# Interface mutations in a nanobody designed against a Chloroflexota nitroreductase

The site on this nitroreductase from a Chloroflexota bacterium posed a mixed chemical problem: a binder had to cover aliphatic and aromatic side chains without leaving nearby backbone groups and hydroxyls buried and unpaired. All structures and binding outcomes here were predicted by computation, and none was measured.

Target sequence: MFTIADIFTGRYKLIRFFSKFHLFILKKFNNKYLNNLLGIPVLVLITIGRKSNVKRFAPLVYFNIDNSYIIVASNGGNPNDPNWYKNLICKDTVSINISGKEFECSYEILKNDYRTKIWTEIIKIYPKYTEYQKLSKRIIPLIKLNKI

Starting nanobody (VHH) sequence: EVQLVESGGGLVQPGGSLRLSCAASGVTFDDYVMGWFRQAPGKGREFVATHSFIMNRARTNYADSVKGRFTISRDNAGNSVYLQMNSLRAEDTAVYYCLFLAIRDVGTLTGEAYWGQGTQVTVSS

Here is the predicted structure of the unmutated complex.
């Protein structure tokens, strides 16, 4: 939390502008807008909070491999799984928003040889996941989403 | 701390050109977006153009309203982004804001957004 004095001493000018002009946050559920902004494929994962029972929205990069949408629970190399993954595994289905359209999906947590195949494809696209895998000290979940 | 300084705005005739610059300091990010949004009086802020470097790939994106007229570029030192605006129209009149998105985690799209103070572009005869 910043005081009035912090705002006027100059260090927090940029932070004050962020507070006034966070149009990106106001548009967070429109992944067409996110695609234009980021230039990468993004979906919004819609889960039910496992404790709150309230809808939760997670914008995620996805990979289109083997005609499937793949999302990665890397959590930036954090040893703990991301909250959206913990919410996902509490339900049999999940909703996603792609290009402004909402779909219900079943999901599969990839295992064994198929996980290895998909992981190999993903690290060709984004080698930094290799570093995240080392840091996480867990097998990073790969989730295949199938439209119902 | 990230600081953004915009320059290059001004008054120009329809059909004219301007080049906007945004100088960023304090930036050292592997994955980021730099770009431009604009806000006309009485309207919301709208996307204009971005240059992203995410997942080891550089990409540019433009709003449909500016494609073919505006060109975004970045110097190779990575600290500045430019918007070359050609064939300017009255509807391009707006305050233009530089954006820097610092991406901390690509998979979950978490990070911070930094905005410049804005530079006025006025297209009038």
């Amino acid at each position: 939390m910043f005081t009035i004095a912090d705002i006027f001493t100059g260090r927090y000018k940029l932070i004050r502008f962020f507070s006034k002009f966070h149009l990106f946050i106001l548009k967070k559920f429109n992944n067409k807008y996110l695609n234009n902004l980021l230039g990468i494929p993004v979906l919004v994962l819609i889960t039910i909070g496992r404790k709150s029972n309230v809808k939760r929205f997670a914008p995620l990069v996805y990979f289109n491999i083997d005609n499937s949408y793949i999302i990665v629970a890397s959590n930036g190399g954090n040893p703990n799984d991301p909250n959206w993954y913990k919410n996902l595994i509490c339900k049999d289905t999940v909703s996603i928003n792609i290009s402004g359209k909402e779909f219900e999906c079943s999901y599969e947590i990839l295992k064994n040889d198929y996980r290895t195949k998909i992981w190999t494809e993903i690290i060709k696209i984004y080698p930094k996941y290799t570093e995240y895998q080392k840091l996480s000290k867990r097998i990073i979940p790969l989730i295949k989403l199938n439209k119902i | 701390e990230v600081q953004l300084v915009e320059s290059g705005g001004g008054l120009v005739q329809p059909g004219g050109s301007l080049r906007l610059s945004c100088a960023a300091s304090g930036v050292t990010f592997d994955d980021y977006v730099m770009g431009w949004f604009r806000q006309a009086p009485g309207k919301g802020r709208e996307f204009v153009a971005t240059h992203s470097f995410i997942m080891n790939r550089a990409r540019t994106n433009y709003a449909d309203s500016v494609k073919g007229r505006f060109t975004i570029s970045r110097d190779n030192a990575g600290n500045s982004v430019y918007l070359q605006m050609n064939s300017l129209r009255a509807e391009d009149t707006a305050v233009y804001y530089c954006l820097f998105l610092a991406i901390r985690d690509v998979g979950t799209l978490t990070g911070e957004a930094y905005w410049g103070q804005g530079t006025q572009v006025t297209v009038s005869s």

Residues were numbered sequentially along each chain, not by an antibody scheme. Initially, the binder's CDR2 lay against target residues 37–40, and its CDR3 against target residues 59–61. Each variant was made from, and compared with, the best design so far, the incumbent.

## 1. V106S/G107R

In CDR3, V106 packed against target V61 and Y126, while G107 formed a backbone hydrogen bond with target V61. The complex bearing V106S/G107R was predicted to be looser than the incumbent's. No reliable pose emerged. Serine offered less nonpolar surface, and arginine may have crowded the backbone pairing, but their effects were not separated.

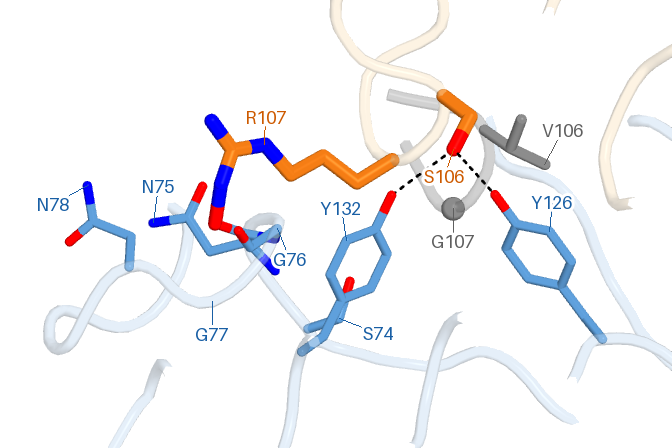
V106S/G107R near target S74, N75, G76 and Y126, with old side chains in gray, new ones in orange and target residues in blue. Throughout, dashed lines are the polar contacts of just the one model drawn; only those that persist from model to model count as bonds in the text.

## 2. Y114F

CDR3 residue Y114 had no persistent contact with the target. Y114F was likely a wash and was not retained. Phenylalanine made no steady contact either, suggesting that the hydroxyl mattered little, although binder L109 lost contact with target L60.

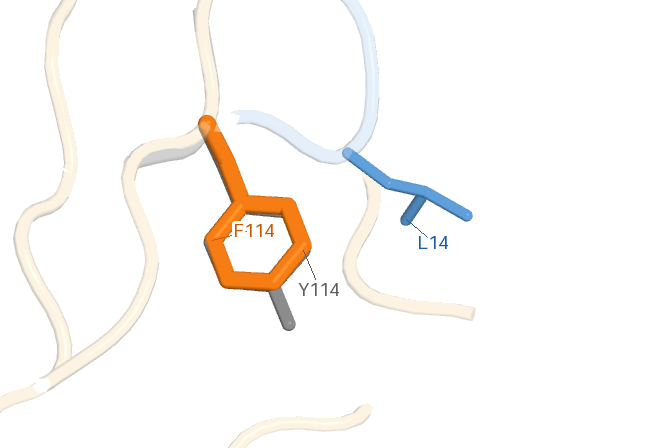
Y114F near target L14.

## 3. V106I/T108A

In CDR3, V106 lay against target V61 and Y126, and T108 against target L60. V106I/T108A had no net effect on predicted binding, so the incumbent stood. In a shifted pose, I106 additionally reached target I40 and Y129, while A108 only grazed target P59 and L60. Packing gained at one position may have offset packing lost at the other.

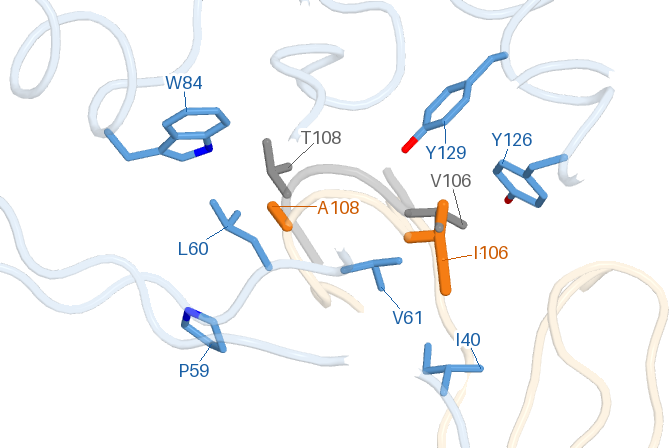
V106I/T108A with target I40, P59, L60, V61, Y126 and Y129.

## 4. V33I/T50D

V33 in CDR1 contacted target L38, and T50 in CDR2 contacted target L37. V33I/T50D left predicted binding essentially unchanged and was set aside. I33 still met target L38, but D50 found no steady partner, as might be expected of a carboxylate near leucine. The pose shifted, and new hydrogen bonds from binder R57 and N61 to the target backbone perhaps compensated for lost contacts, including that of binder S52 with target L38.

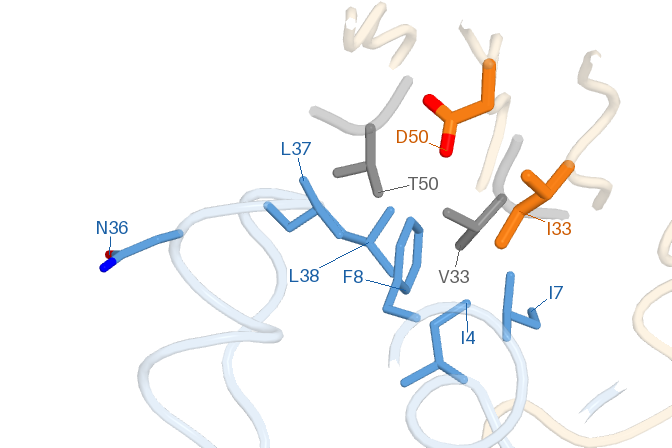
V33I/T50D with target N36, L37 and L38.

## 5. L99V/Y114N

In CDR3, L99 only brushed target L37, and Y114 made no steady contact. The complex bearing L99V/Y114N was likely no different in affinity, and the incumbent remained. Neither new residue engaged the target consistently. The pose moved and traded some packing, but both positions appeared peripheral at this stage.

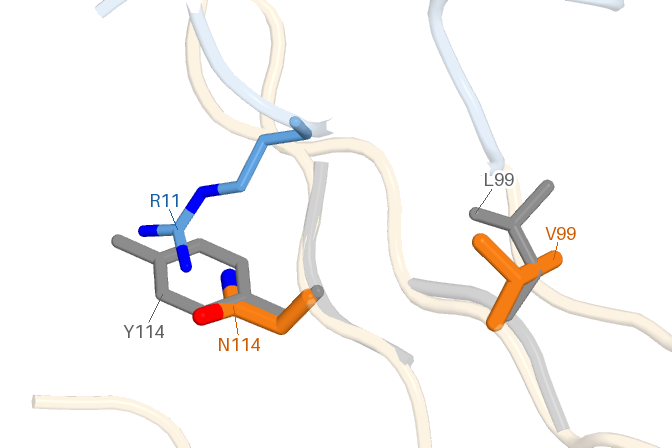
L99V/Y114N near target R11.

## 6. R59W

R59 in CDR2 packed against target G39 and hydrogen-bonded to its backbone. R59W was a predicted improvement and became the incumbent. Tryptophan covered target L38 and G39 and hydrogen-bonded to the backbone of target N36. The indole probably suited this stretch by combining a broad nonpolar face with a hydrogen-bond donor. The pose also shifted, bringing binder F47 against target F8 and L37 while CDR3 lost some packing.

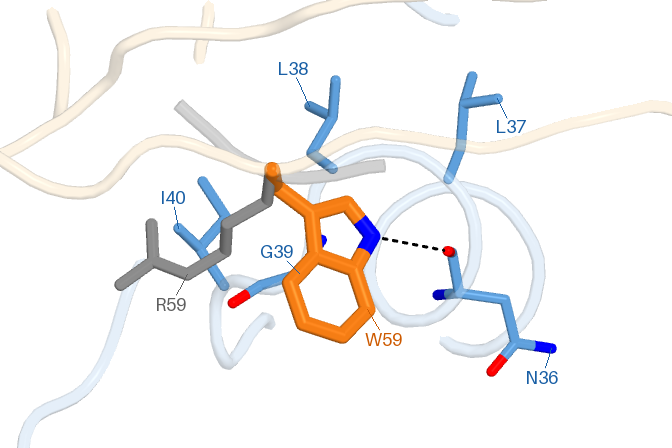
R59W with target N36, L37, L38 and G39.

## 7. D31V

D31 in CDR1 packed against target Y126 and hydrogen-bonded to it. D31V severely impaired predicted binding and was discarded. The variant could not be placed with confidence. Valine's side chain could neither accept the hydrogen bond nor complement nearby target K128, the aspartate's salt-bridge partner in the starting design, which plausibly explained the loss.

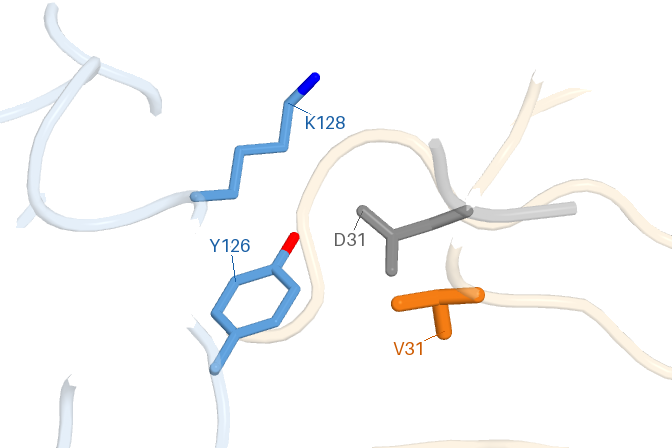
D31V with target Y126 and K128.

## 8. S52M/I54L

In CDR2, S52 hydrogen-bonded to the backbone of target L38, and I54 packed against target L38 and I40. S52M/I54L greatly weakened predicted binding and was dropped. No dependable pose was obtained. Methionine replaced a small hydroxyl-bearing side chain with bulk, and leucine moved a branch point; either could have spoiled the fit.

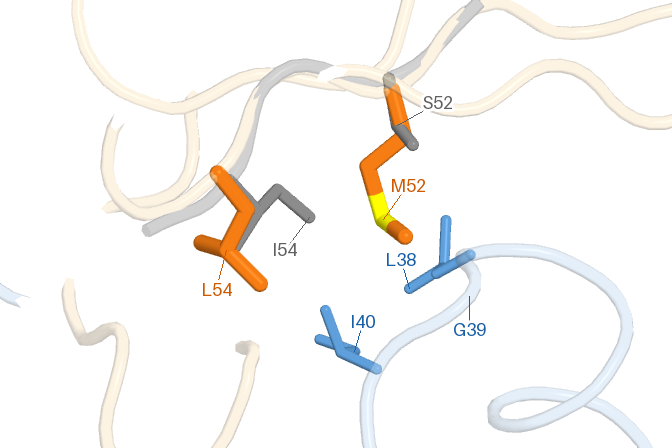
S52M/I54L with target L38, G39 and I40.

## 9. L109E/G111N

In CDR3, L109 sat among target I4, L38, I40 and V61, and G111 paired with target F2 through a backbone hydrogen bond. The complex bearing L109E/G111N was predicted to be far looser, leaving the incumbent in place. Its pose was uncertain. Burying glutamate among aliphatic residues would have been costly, but the loss of glycine could also have been responsible.

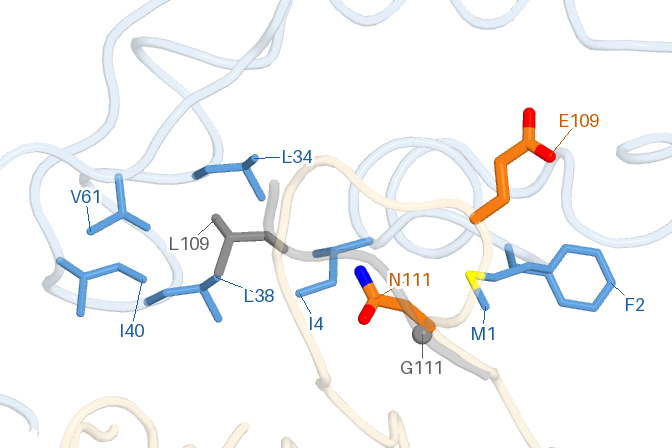
L109E/G111N with target F2, I4, L38, I40 and V61.

## 10. T108S

CDR3 residue T108 now made only marginal contact with target P59 and L60. T108S was a predicted improvement and was carried forward. Serine touched the same residues just as lightly. Elsewhere, the backbone of binder V106 gained a hydrogen bond to target Y132, and binder F47 left target F8. Removing the methyl group may have let the loop settle, though the local contacts did not explain the gain.

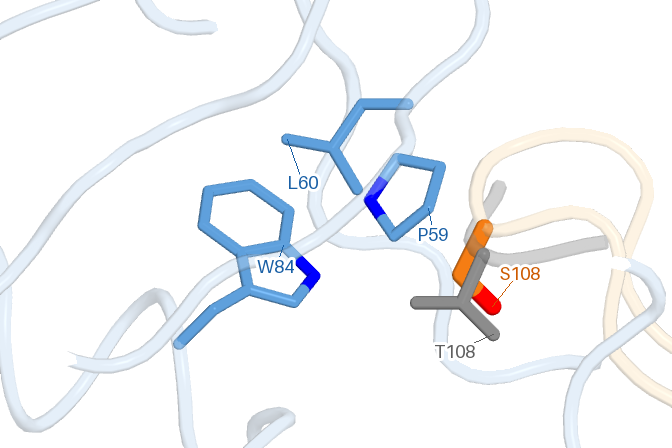
T108S with target P59, L60 and W84.

## 11. T50F/L101Y

T50 in CDR2 grazed target F8 and L37, while L101 in CDR3 packed against target I4 and I7. T50F/L101Y enhanced predicted binding, and both mutations entered the incumbent. In a shifted pose, F50 packed against target F21, F24 and L37, and Y101 against target F21. Binder F47 also reached target F24, and the backbone of binder S108 hydrogen-bonded to target H22. The resulting aromatic cluster probably covered this helical surface better, although neither mutation could be credited alone.

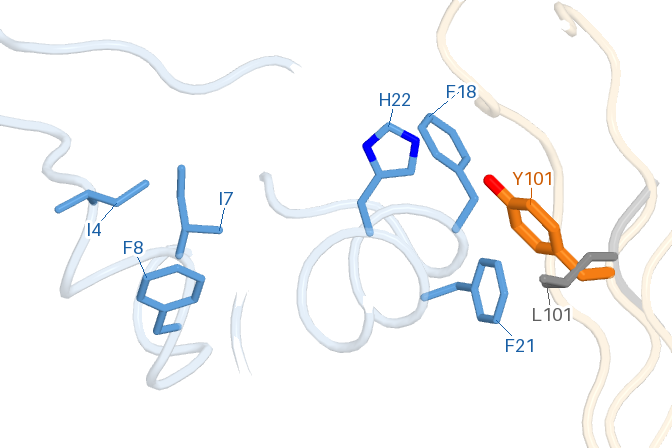
The L101Y mutation with target I4, I7, F18, F21 and H22.

## 12. G111N

G111 in CDR3 now lay in slight contact with target F18. G111N sharply weakened predicted binding and was rejected. No credible pose was found. So slight a contact did not explain the loss; the loop may have needed glycine's conformational freedom or small size. The same mutation might therefore have sufficed for the loss in variant 9.

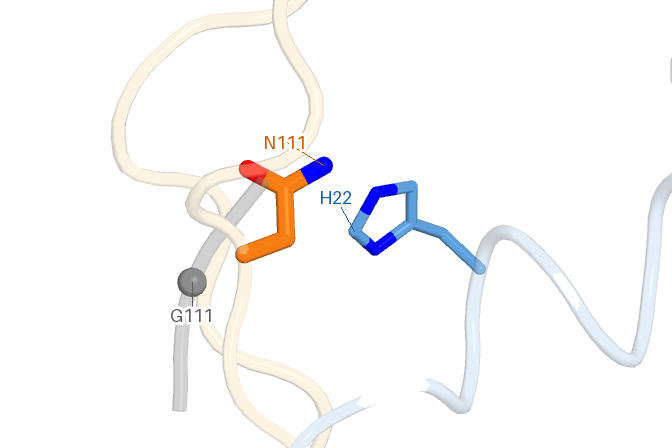
G111N near target H22.

## 13. F53L/G107S

F53 in CDR2 had no steady target contact, and G107 in CDR3 paired with the backbone of target V61. The complex bearing F53L/G107S was predicted to be tighter, making this the incumbent. L53 likewise lacked steady contacts. S107 kept the backbone pairing and added hydrogen bonds to target S74 and Y129 and to the backbone of target V72. A small hydroxyl plausibly fitted a polar niche too tight for the arginine of variant 1, although a contribution from F53L could not be excluded.

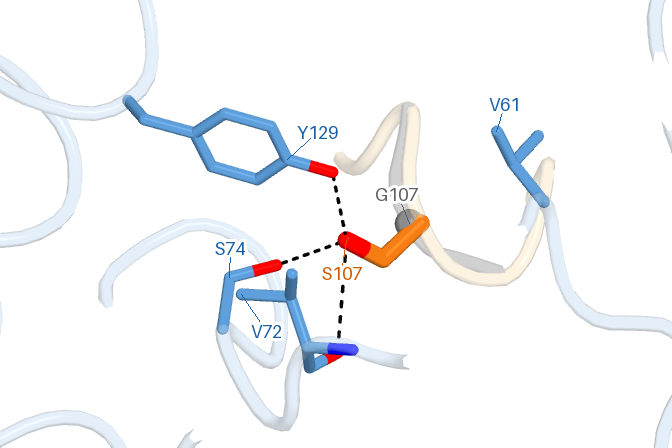
The G107S mutation with target V61, V72, S74 and Y129.

## 14. V106W/A113S

In CDR3, V106 packed against target Y126 and Y129, with its backbone hydrogen-bonded to target Y132; A113 had no steady contact. V106W/A113S was a predicted setback and was not kept. W106 preserved those contacts and added target V61 and F63, while S113 hydrogen-bonded to target S19. However, binder M55 lost target V61 and F63, and binder D31 lost its salt bridge to target K128. Tryptophan may simply have displaced a well-placed neighbor, though it was not tested alone.

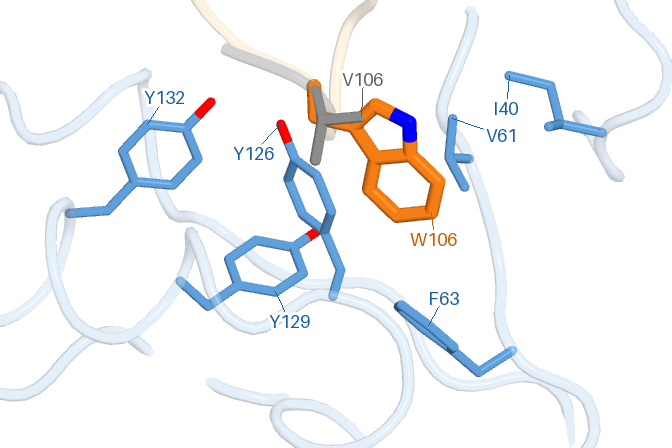
The V106W mutation with target V61, F63, Y126, Y129 and Y132.

## 15. I54M

I54 in CDR2 rested against target L38 and I40. I54M impaired predicted binding, and the incumbent stood. Methionine kept both partners, and new packing appeared elsewhere, but binder N61 lost its hydrogen bond to the backbone of target N36 and binder V106 left target Y129. Isoleucine's rigid β-branched shape may have seated the loop better, consistent with the result for S52M/I54L.

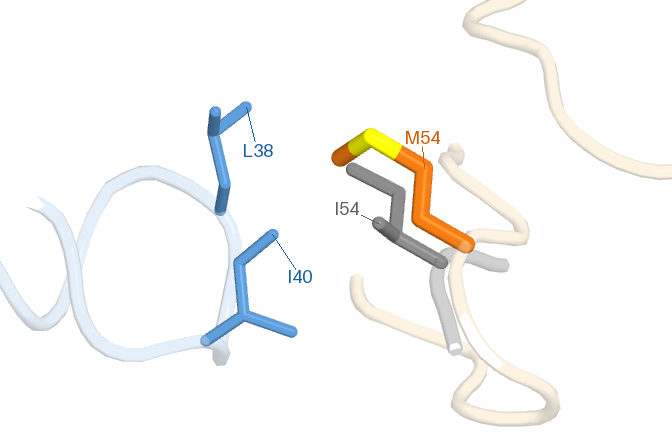
I54M with target L38 and I40.

## Best design and what the predictions favored

The best design was variant 13, carrying T50F/F53L/R59W/L101Y/G107S/T108S. It was predicted to bind far better than the starting nanobody, with a confidently modelled interface.

Final sequence: EVQLVESGGGLVQPGGSLRLSCAASGVTFDDYVMGWFRQAPGKGREFVAFHSLIMNRAWTNYADSVKGRFTISRDNAGNSVYLQMNSLRAEDTAVYYCLFYAIRDVSSLTGEAYWGQGTQVTVSS

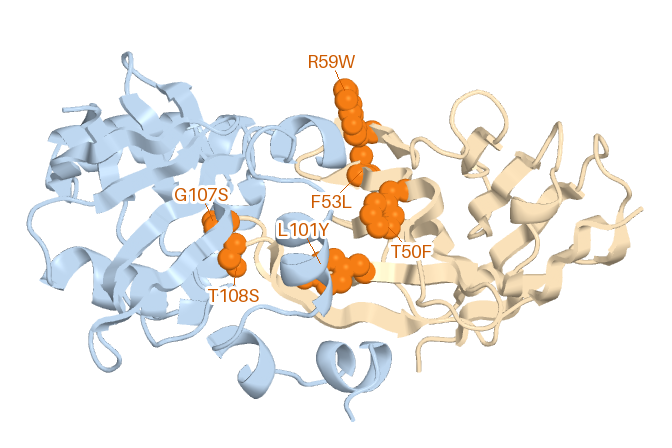
The final complex, with the target in pale blue, the binder in pale orange and side chains differing from the start as orange spheres.

The predictions favored aromatic cover for the target's nonpolar surface: binder F50 and Y101 on target F21, framework F37 and F47 on target F24, and binder W59 along target residues 36–39. Medium-sized nonpolar side chains suited the rest, with binder I54 on target L38 and I40, and binder M55, V106 and L109 around target V61, F63, Y126 and Y129.

Polar groups were favored where they had specific partners: binder D31 with target Y126 and K128, and binder D105 and S107 around target V72–G76, with S107 also pairing with the backbone of target V61. Serine was preferred to threonine at binder position 108, whereas position 114 was tolerant in the early designs.

The predictions argued against D31V, G111N and I54M and, less conclusively because the mutations came in pairs, against bulk at binder positions 52, 106 and 107 or charge at 109. Added contacts did not ensure better predicted binding when established ones were lost.